The target is an acyl-CoA thioesterase from Pseudomonadota.

Target sequence: MSVPETSLEFNIVMQVRDYECDQGGVVNNAVYFNYCEHARHEFLKTLGIDFAEFARRRINFVVVRSELDYKASLVSGDVFSVSVRFERVSRLRFMFHQTIHRQSDDKRICEAKVFAAIVDENGRPCMPDEIAKIVGPVPTK

Starting minibinder sequence: GERPELKLDRSDPVYEFVRRHLRAFYRYNRARIRRLVRKGALREQEIILRRPDGTIVRLLVRFDDDGNIASVEAEVER

Modelled complex:
């Protein structure tokens, strides 16, 4: 069966806005968390996942663990990319691996690993068919 | 309680770094957290932050029944 492009690498390009910076002139560290979340949202839309539709079906991604590794800082006006790699790590668990790079010099700014599950209307872990087709079989190695 | 108990010494160099992240985390996720808590799908979340100097902060965020942050346990590894 086809290996879906579920280990797909997705990138979005963004630019730092002045109000995202703190008094030290650099992007507030918490904002990197938001850049990553925005990128995940945009990535999932490219897979055909409509969040309004998910909400009507009462299906949600639930983040259970986040790891953020801050390596360098961005400043106002910097243009950067946020990547997303979506992987199935077990029968009912996923991981989003994300990196942020400054475009001018390709410096790695931040790396994130976000571990998630999908829950149904009763709050129970599930694997929606459309997601199962995208991520493929449970990894063996 | 209404104000979350962050179990981290206020004089610790990472205290403000952690406090800012918790505030942003909750602010941007509040609606989703409340919904998931009411479904019984979420009671706690682990957050691990690695700083450029190698410091690792491990947070365990627990939510009350209304989806407010009830407590935050913090462990700092240098």
């Amino acid at each position: 069966m086809s290996v879906p492009e579920t280990s797909l690498e997705f990138n979005i390009v963004m630019q730092v806005r002045d109000y995202e910076c703190d008094q030290g002139g650099v992007v507030n560290n918490a904002v990197y968390f938001n850049y990553c979340e925005h990128a995940r949202h945009e990535f999932l839309k490219t897979l055909g996942i409509d969040f309004a539709e998910f909400a009507r079906r009462r299906i949600n991604f639930v983040v259970v663990r986040s790891e953020l590794d801050y390596k360098a800082s961005l400043v106002s006006g910097d243009v950067f990319s946020v990547s997303v790699r979506f992987e199935r790590v077990s029968r009912l668990r996923f991981m989003f691996h994300q990196t942020i790079h400054r475009q001018s010099d390709d410096k790695r700014i931040c790396e994130a690993k976000v571990f998630a599950a999908i829950v149904d209307e009763n709050g129970r872990p599930c694997m929606p068919d459309e997601i199962a087709k995208i991520v493929g079989p449970v990894p063996t190695k | 309680g209404e104000r979350p108990e962050l179990k981290l010494d206020r004089s610790d160099p990472v205290y403000e770094f952690v406090r800012r992240h918790l505030r942003a985390f909750y602010r941007y996720n509040r609606a989703r957290i409340r919904r998931l808590v009411r479904k019984g799908a979420l009671r706690e979340q682990e957050i691990i932050l690695r700083r450029p100097d190698g410091t690792i902060v491990r947070l365990l965020v627990r939510f009350d029944d209304d989806g407010n942050i009830a407590s935050v346990e913090a462990e700092v590894e240098r």

All structures and changes in binding described here are computed predictions, not laboratory measurements.

Q: Does H21F/N29M impair binding of the starting design to the target?

A: No, it improves predicted binding. In the binder's first helix, His21 rests against the target's Ala30, whereas Phe21 also reaches Asn29 and Phe33. A larger, nonpolar ring plausibly suits this patch of methyl and aromatic groups. The binder's Met29, like the asparagine before it, only grazes the target's Glu37. The contacts point to Phe21, but the trial does not separate the two replacements. Both are carried forward.

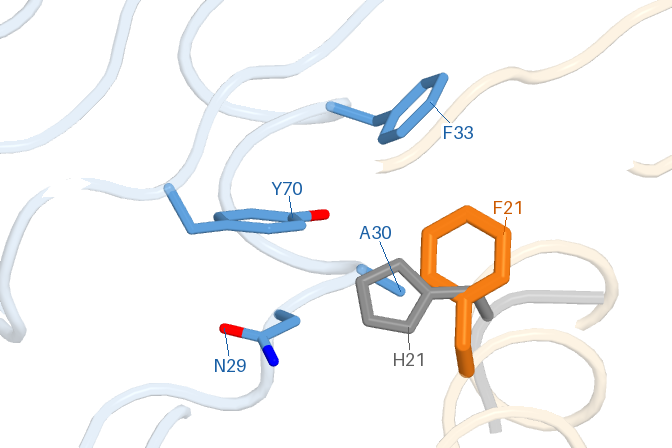
H21F, with the old side chain in gray, the new one in orange, and the target's Asn29, Ala30, Phe33 and Tyr70 in blue. These views use one predicted model apiece and draw its polar contacts as dashes; the description keeps to bonds found in a majority of the models.

Q: Should A24D/Y28E/A41L be avoided?

A: No, it boosts predicted binding. Where Ala24 hardly reaches the target, Asp24 hydrogen-bonds to its Asn28. The binder's Tyr28 lies against the target's Val31 and Asn34, while Glu28 meets Ala30 and hydrogen-bonds to Asn34. Carboxylates are good partners for asparagine amides, which may explain part of the gain. In a binder loop, Leu41 keeps alanine's contact with the target's Val119 and trades Gly123 for Asn60.

Elsewhere a few contacts disappear, but the binder's Met29 now touches the target's Phe33, and its Arg32 bonds to Asn34. No single replacement can take the credit, and all three join the best design so far.

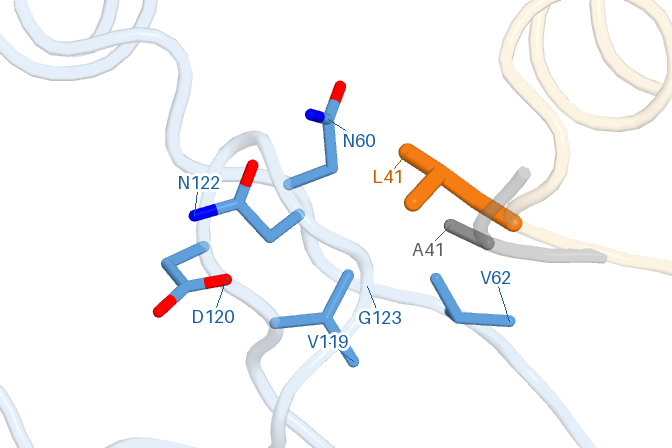
A41L beside the target's Asn60, Val62, Val119 and Gly123.

Q: The E2P/R3E/R32S variant binds better than the best design so far: agree or disagree?

A: Disagree; it is predicted to be about equal and is not kept. Binder positions 2 and 3 make no lasting target contact either way. Arg32 forms a salt bridge with the target's Glu37 and a hydrogen bond to Asn34, whereas Ser32 offers only a hydrogen bond to Glu37. New packing by the binder's Glu28, Met29 and Leu42 may offset the loss.

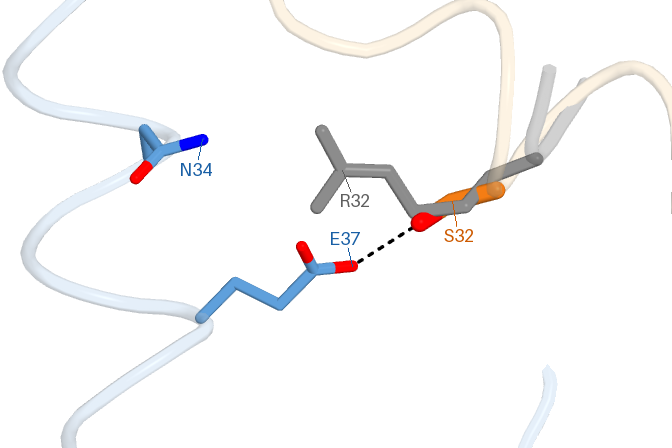
R32S beside the target's Asn34 and Glu37.

Q: Is binding impaired by R32S/I48V?

A: No, modelled binding is preserved, though neither replacement is adopted. Ser32 again exchanges the salt bridge with the target's Glu37 for a hydrogen bond. In the binder's second strand, Val48 matches isoleucine, lying against the target's Glu67 and pairing with the backbone of Ser66 and Leu68. Both side chains favor strands, which probably makes the exchange easy.

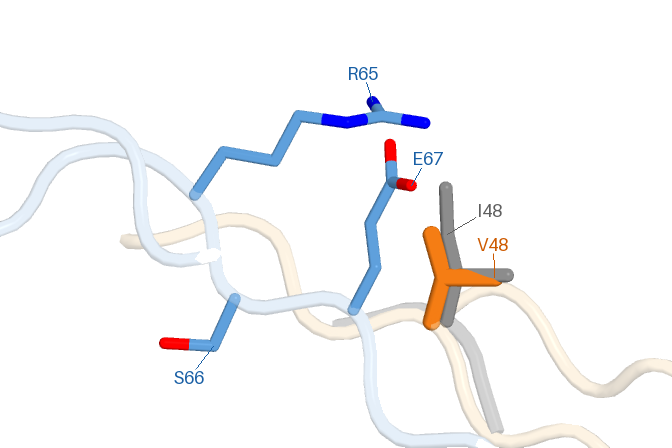
I48V alongside the target's Arg65, Ser66 and Glu67.

Q: Does F17W/R32S impair binding to the target?

A: No; predicted binding is left intact, and the best design so far stands. Despite its larger ring, Trp17 in the binder's helix only brushes the target's Asn29, as Phe17 does. Ser32 behaves as before, which suggests that the salt bridge to the target's Glu37 is dispensable.

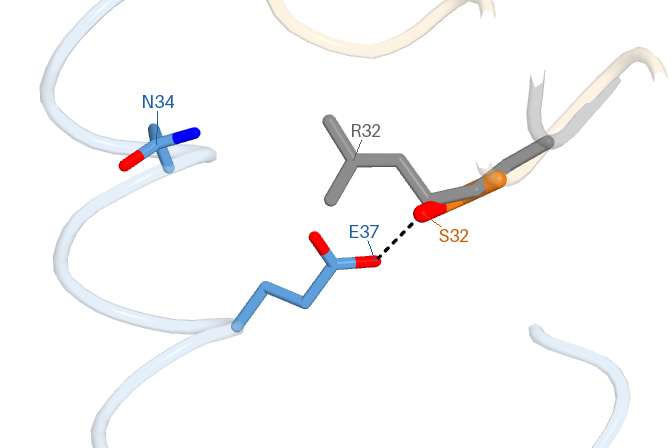
R32S with the target's Asn34 and Glu37.

Q: Should F17Y/P52W be avoided?

A: Not necessarily; it is computed to be neutral, and is left behind. Tyr17 adds a hydroxyl and gains a hydrogen bond to the target's Asn29. In the loop after the binder's second strand, Trp52 largely loses proline's packing against the target's Tyr70. The two effects may cancel, or both may be small.

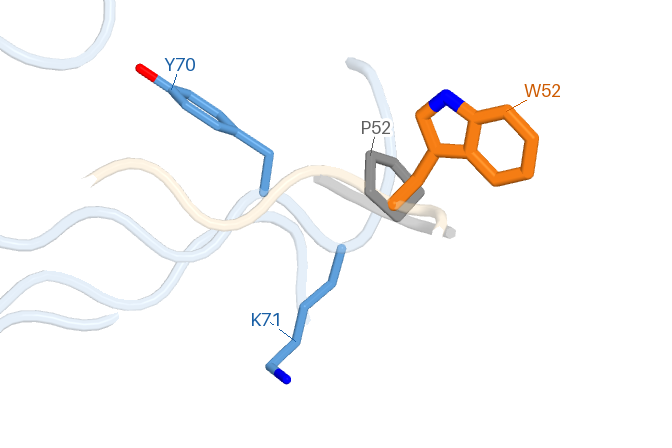
P52W near the target's Tyr70 and Lys71.

Q: A31R/I48V makes a better binder than the best design so far: agree or disagree?

A: Disagree; expected binding is about the same, so nothing changes. Position 31 in the binder's helix has no stable contact with the target as either alanine or arginine. Val48 again preserves the backbone hydrogen bonds to the target's Ser66 and Leu68.

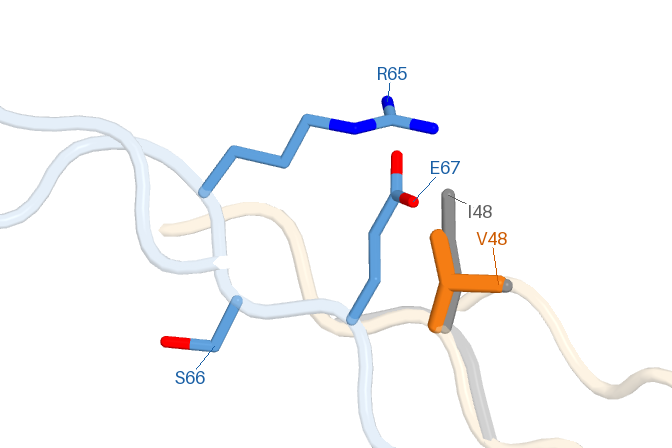
I48V next to the target's Arg65, Ser66 and Glu67.

Q: Is binding impaired by L41I/R50K?

A: No, it is preserved in the prediction, and the pair is set aside. Ile41 adds the target's Val62 and Gly123 to leucine's contacts with Asn60 and Val119. In the binder's strand, Lys50 loses arginine's salt bridge to the target's Asp69 but keeps the backbone bonds to Leu68 and Tyr70. Touching more residues does not automatically make a better design.

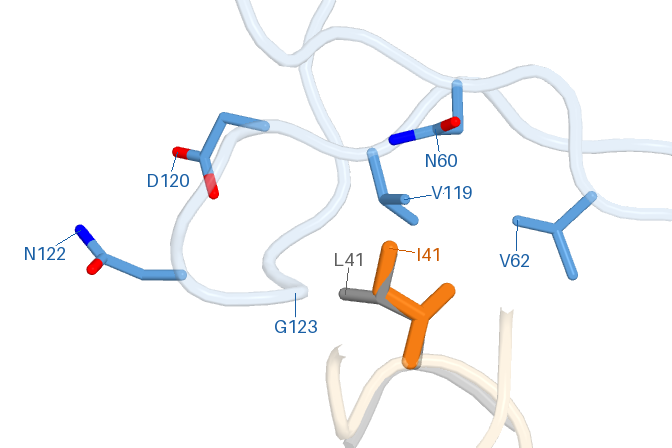
L41I among the target's Asn60, Val62, Val119 and Gly123.

Q: Does F25I/E28Y impair binding to the target?

A: Yes, predicted binding is impaired, and the variant is dropped. In the binder's helix, Ile25 still touches the target's Phe33 and adds Ala30, but offers no aromatic ring. Restoring Tyr28 replaces glutamate's hydrogen bond to the target's Asn34 with packing against Val31 and Asn34. The binder's Met29 and Arg32 lose contacts too, so the helix may sit less well, though either replacement could be responsible.

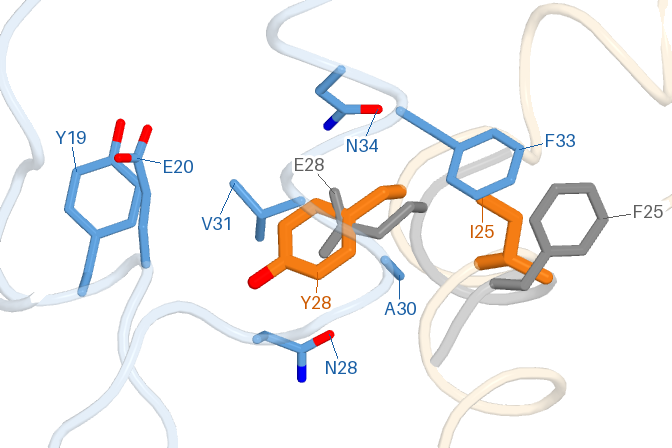
E28Y and F25I with target residues including Ala30, Val31, Phe33 and Asn34.

Q: Should F21R/R32E be avoided?

A: Yes, predicted binding drops sharply, and neither replacement is kept. The variant cannot be placed reliably on the target, so there are no new contacts to read. Arg21 would put a charge where phenylalanine meets the target's nonpolar Ala30 and Phe33, and Glu32 would face the target's Glu37 with a like charge. This trial alone cannot apportion the damage.

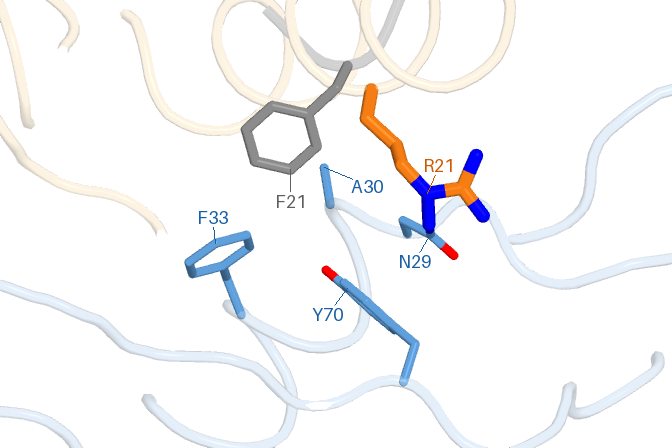
F21R with the target's Asn29, Ala30, Phe33 and Tyr70.

Q: The L22V/R38K/V76I variant outdoes the best design so far: agree or disagree?

A: Disagree; it is modelled as about equal and goes no further. Binder positions 22 and 38 in the helix and 76 in the last strand make no persistent target contact before or after. Conservative replacements at such sites seem to matter little.

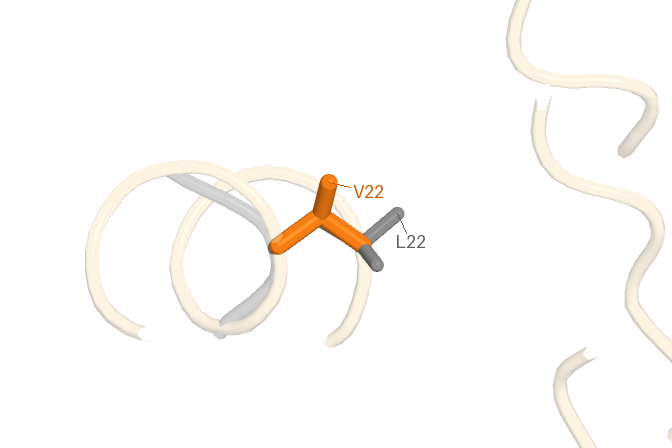
L22V, with no target residue close enough to be drawn.

Q: Is binding impaired by L22V/K39L/I48V?

A: No, computed binding holds, and the best design so far stays. Val22 remains off the interface, Leu39 skims the target's Asn60 just as lysine does, and Val48 maintains the strand pairing. The salt bridge from the binder's Arg50 to the target's Asp69 disappears, once more without evident cost.

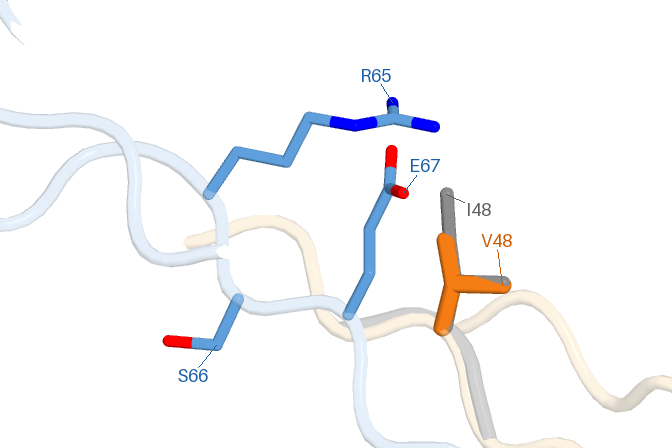
I48V by the target's Arg65, Ser66 and Glu67.

Q: Does F21Q/I48T impair binding to the target?

A: Yes, predicted binding is severely impaired, and the pair is discarded. Gln21 hydrogen-bonds to the target's Tyr70 but gives up phenylalanine's packing against Ala30 and Phe33. Thr48 retains isoleucine's contacts, although the binder's nearby Glu46 loses its salt bridge to the target's Arg65. Losing the ring at position 21 is the likelier cause, but a cost from the more polar threonine cannot be excluded.

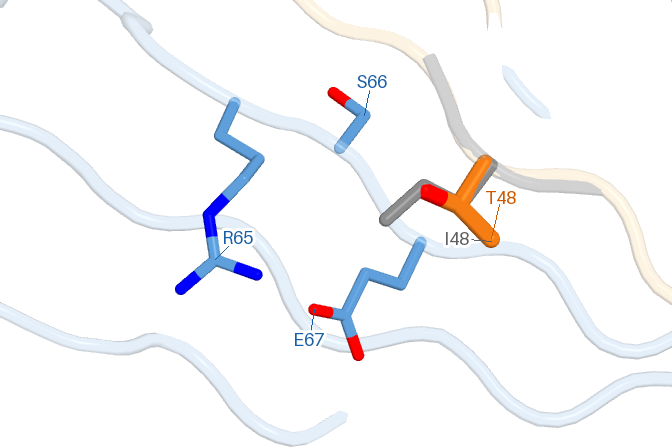
I48T alongside the target's Arg65, Ser66 and Glu67.

Q: Should R32E/K39R be avoided?

A: Not necessarily; the prediction is neutral, and the variant is not adopted. Glu32 loses arginine's bonds and sits close to the target's negatively charged Glu37, while Arg39, like lysine, scarcely meets the target's Asn60. The contacts do not explain why the charge reversal is tolerated. The result does suggest that F21R drives the large loss in F21R/R32E.

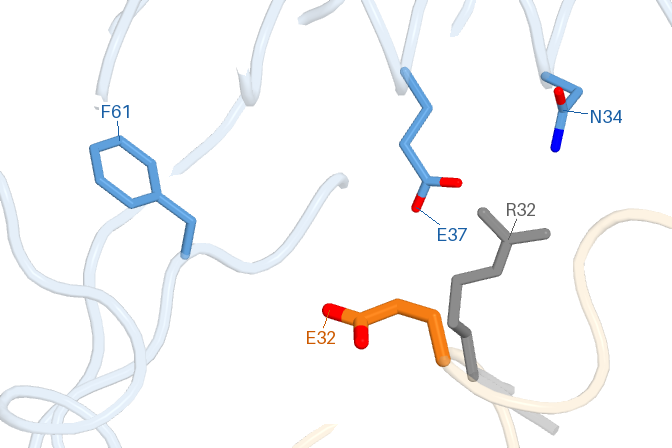
R32E near the target's Asn34, Glu37 and Phe61.

Q: F17K/D24Y improves on the best design so far: agree or disagree?

A: Disagree; it is predicted to bind worse and is rejected. Lys17 loses phenylalanine's faint contact with the target's Asn29. Tyr24 still leans on the target's Asn28 but lacks aspartate's hydrogen bond to it. That missing bond is a plausible cause, though the new charge at binder position 17 may contribute.

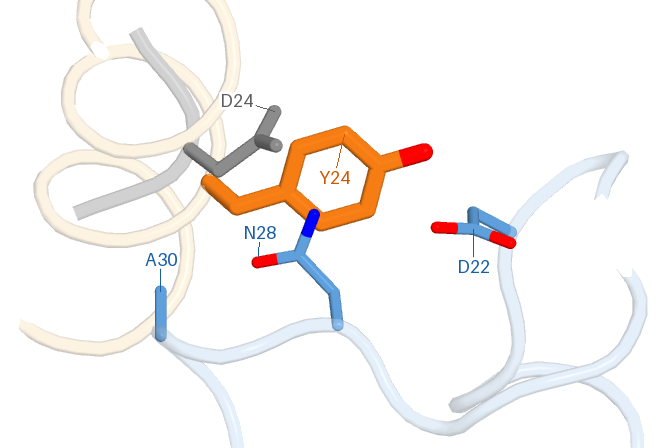
D24Y with the target's Asp22, Asn28 and Ala30.

Q: Is binding impaired by R35N/E46K/L49A?

A: Yes, modelled binding is impaired, so none of these is kept. In the binder's helix, Asn35 loses arginine's hydrogen bond to the target's Asn60. In its strand, Lys46 keeps the backbone pairing but replaces glutamate's salt bridge to the target's Arg65 with a like charge. Ala49 touches the target's Tyr70 but, unlike leucine, falls short of Phe33. Any of these losses could matter.

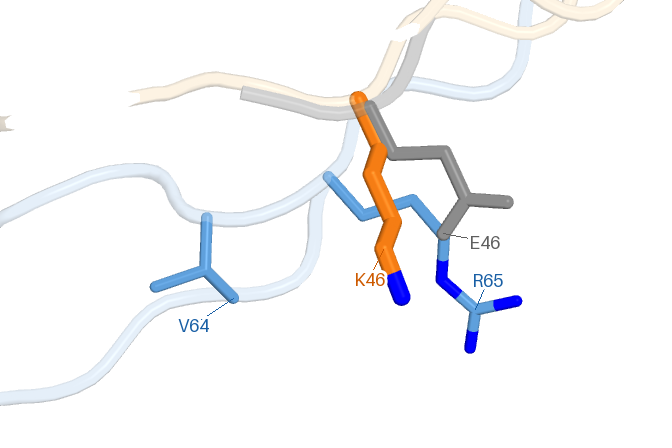
E46K beside the target's Val64 and Arg65.

Q: Does D24N/L42Y impair binding to the target?

A: Yes, binding is expected to weaken, and the best design so far remains. Uncharged Asn24 touches the target's Asn28 and Ala30 without aspartate's hydrogen bond. The binder's Phe21 also loses the target's Phe33, and its Glu28 no longer bonds to Asn34. Loop residue Tyr42 gains a hydrogen bond to the backbone of the target's Val63, which leucine only grazes. Both variants that replace Asp24 fare worse, hinting that it matters, though neither isolates it.

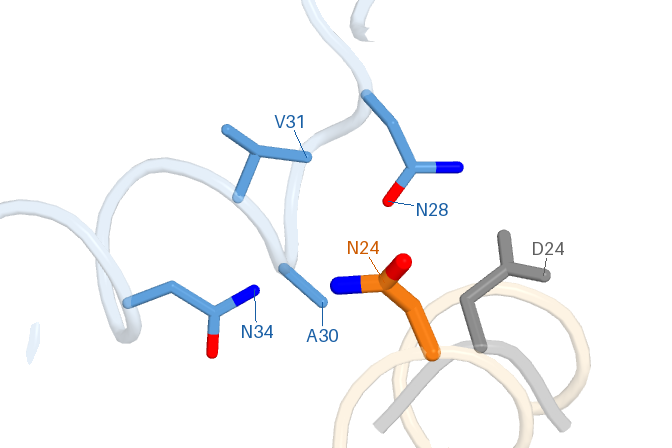
D24N among the target's Asn28, Ala30, Val31 and Asn34.

Q: Should R27T/R32K be avoided?

A: Not necessarily; its predicted effect is neutral, and it is not carried forward. In the binder's helix, Thr27 gives up only a glancing contact with the target's Asn28. Lys32 retains the salt bridge to the target's Glu37 but not the hydrogen bond to Asn34, in keeping with a tolerant position.

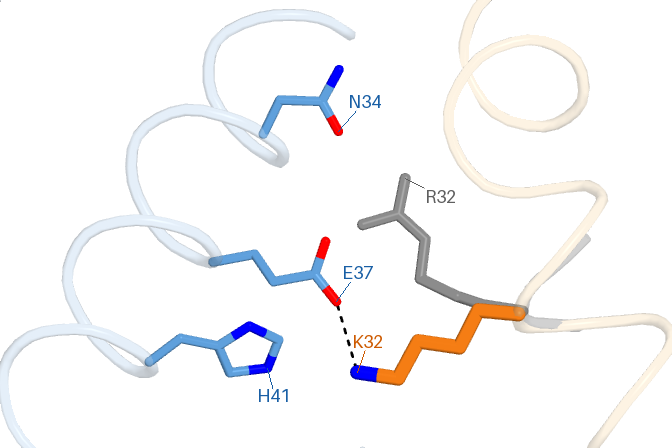
R32K near the target's Asn34, Glu37 and His41.

Q: The F21K/R32V/Q45V variant binds better than the best design so far: agree or disagree?

A: Disagree; it is predicted to bind far worse and is discarded. No trustworthy bound arrangement emerges, so only the old contacts offer clues. Lys21 removes the ring that meets the target's Ala30 and Phe33, Val32 cannot form a salt bridge to its Glu37, and strand residue Val45 lacks glutamine's means of bonding to the target's Val63 backbone. Position 21 is the leading suspect, since every large loss includes a polar or charged replacement there.

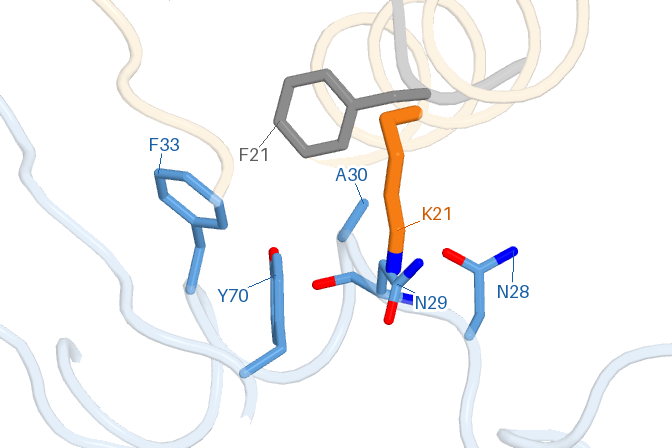
F21K, laid onto the earlier design's pose, with the target's Asn28, Asn29, Ala30, Phe33 and Tyr70.

Q: Which design is best overall?

A: The design from the second trial, carrying H21F/A24D/Y28E/N29M/A41L. It is predicted to bind far better than the starting design, and its interface is modelled with confidence.

Final sequence: GERPELKLDRSDPVYEFVRRFLRDFYREMRARIRRLVRKGLLREQEIILRRPDGTIVRLLVRFDDDGNIASVEAEVER

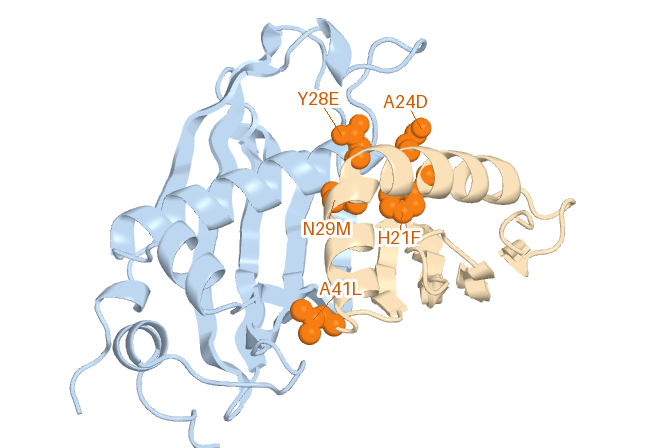
The final complex, with the target in pale blue, the binder in pale orange, and side chains that differ from the start as orange spheres.

Q: What does this target want from a binder?

A: The predictions favor nonpolar side chains around the target's Phe33, supplied by the binder's Phe21, Phe25, Met29 and Leu49, with the strongest evidence for the ring at position 21. Beside them, they favor hydrogen-bonding carboxylates, Asp24 and Glu28, facing the target's Asn28 and Asn34.

Binder positions 46, 48 and 50 pair through their backbone with the target's strand from Val64 to Tyr70. Glutamate at 46 complements the target's Arg65, isoleucine or valine serves at 48, and arginine or lysine at 50. At binder position 41, leucine or isoleucine covers the target's Asn60 and Val119, while the binder's Arg35 and Gln45 add hydrogen bonds. Position 32 accepts serine, lysine and even glutamate.

Above all, the predictions argue against polar or charged residues at binder position 21. More tentatively, because the replacements come in groups, they disfavor giving up the carboxylates at 24, 28 and 46 or shrinking the side chains at 25, 35 and 49.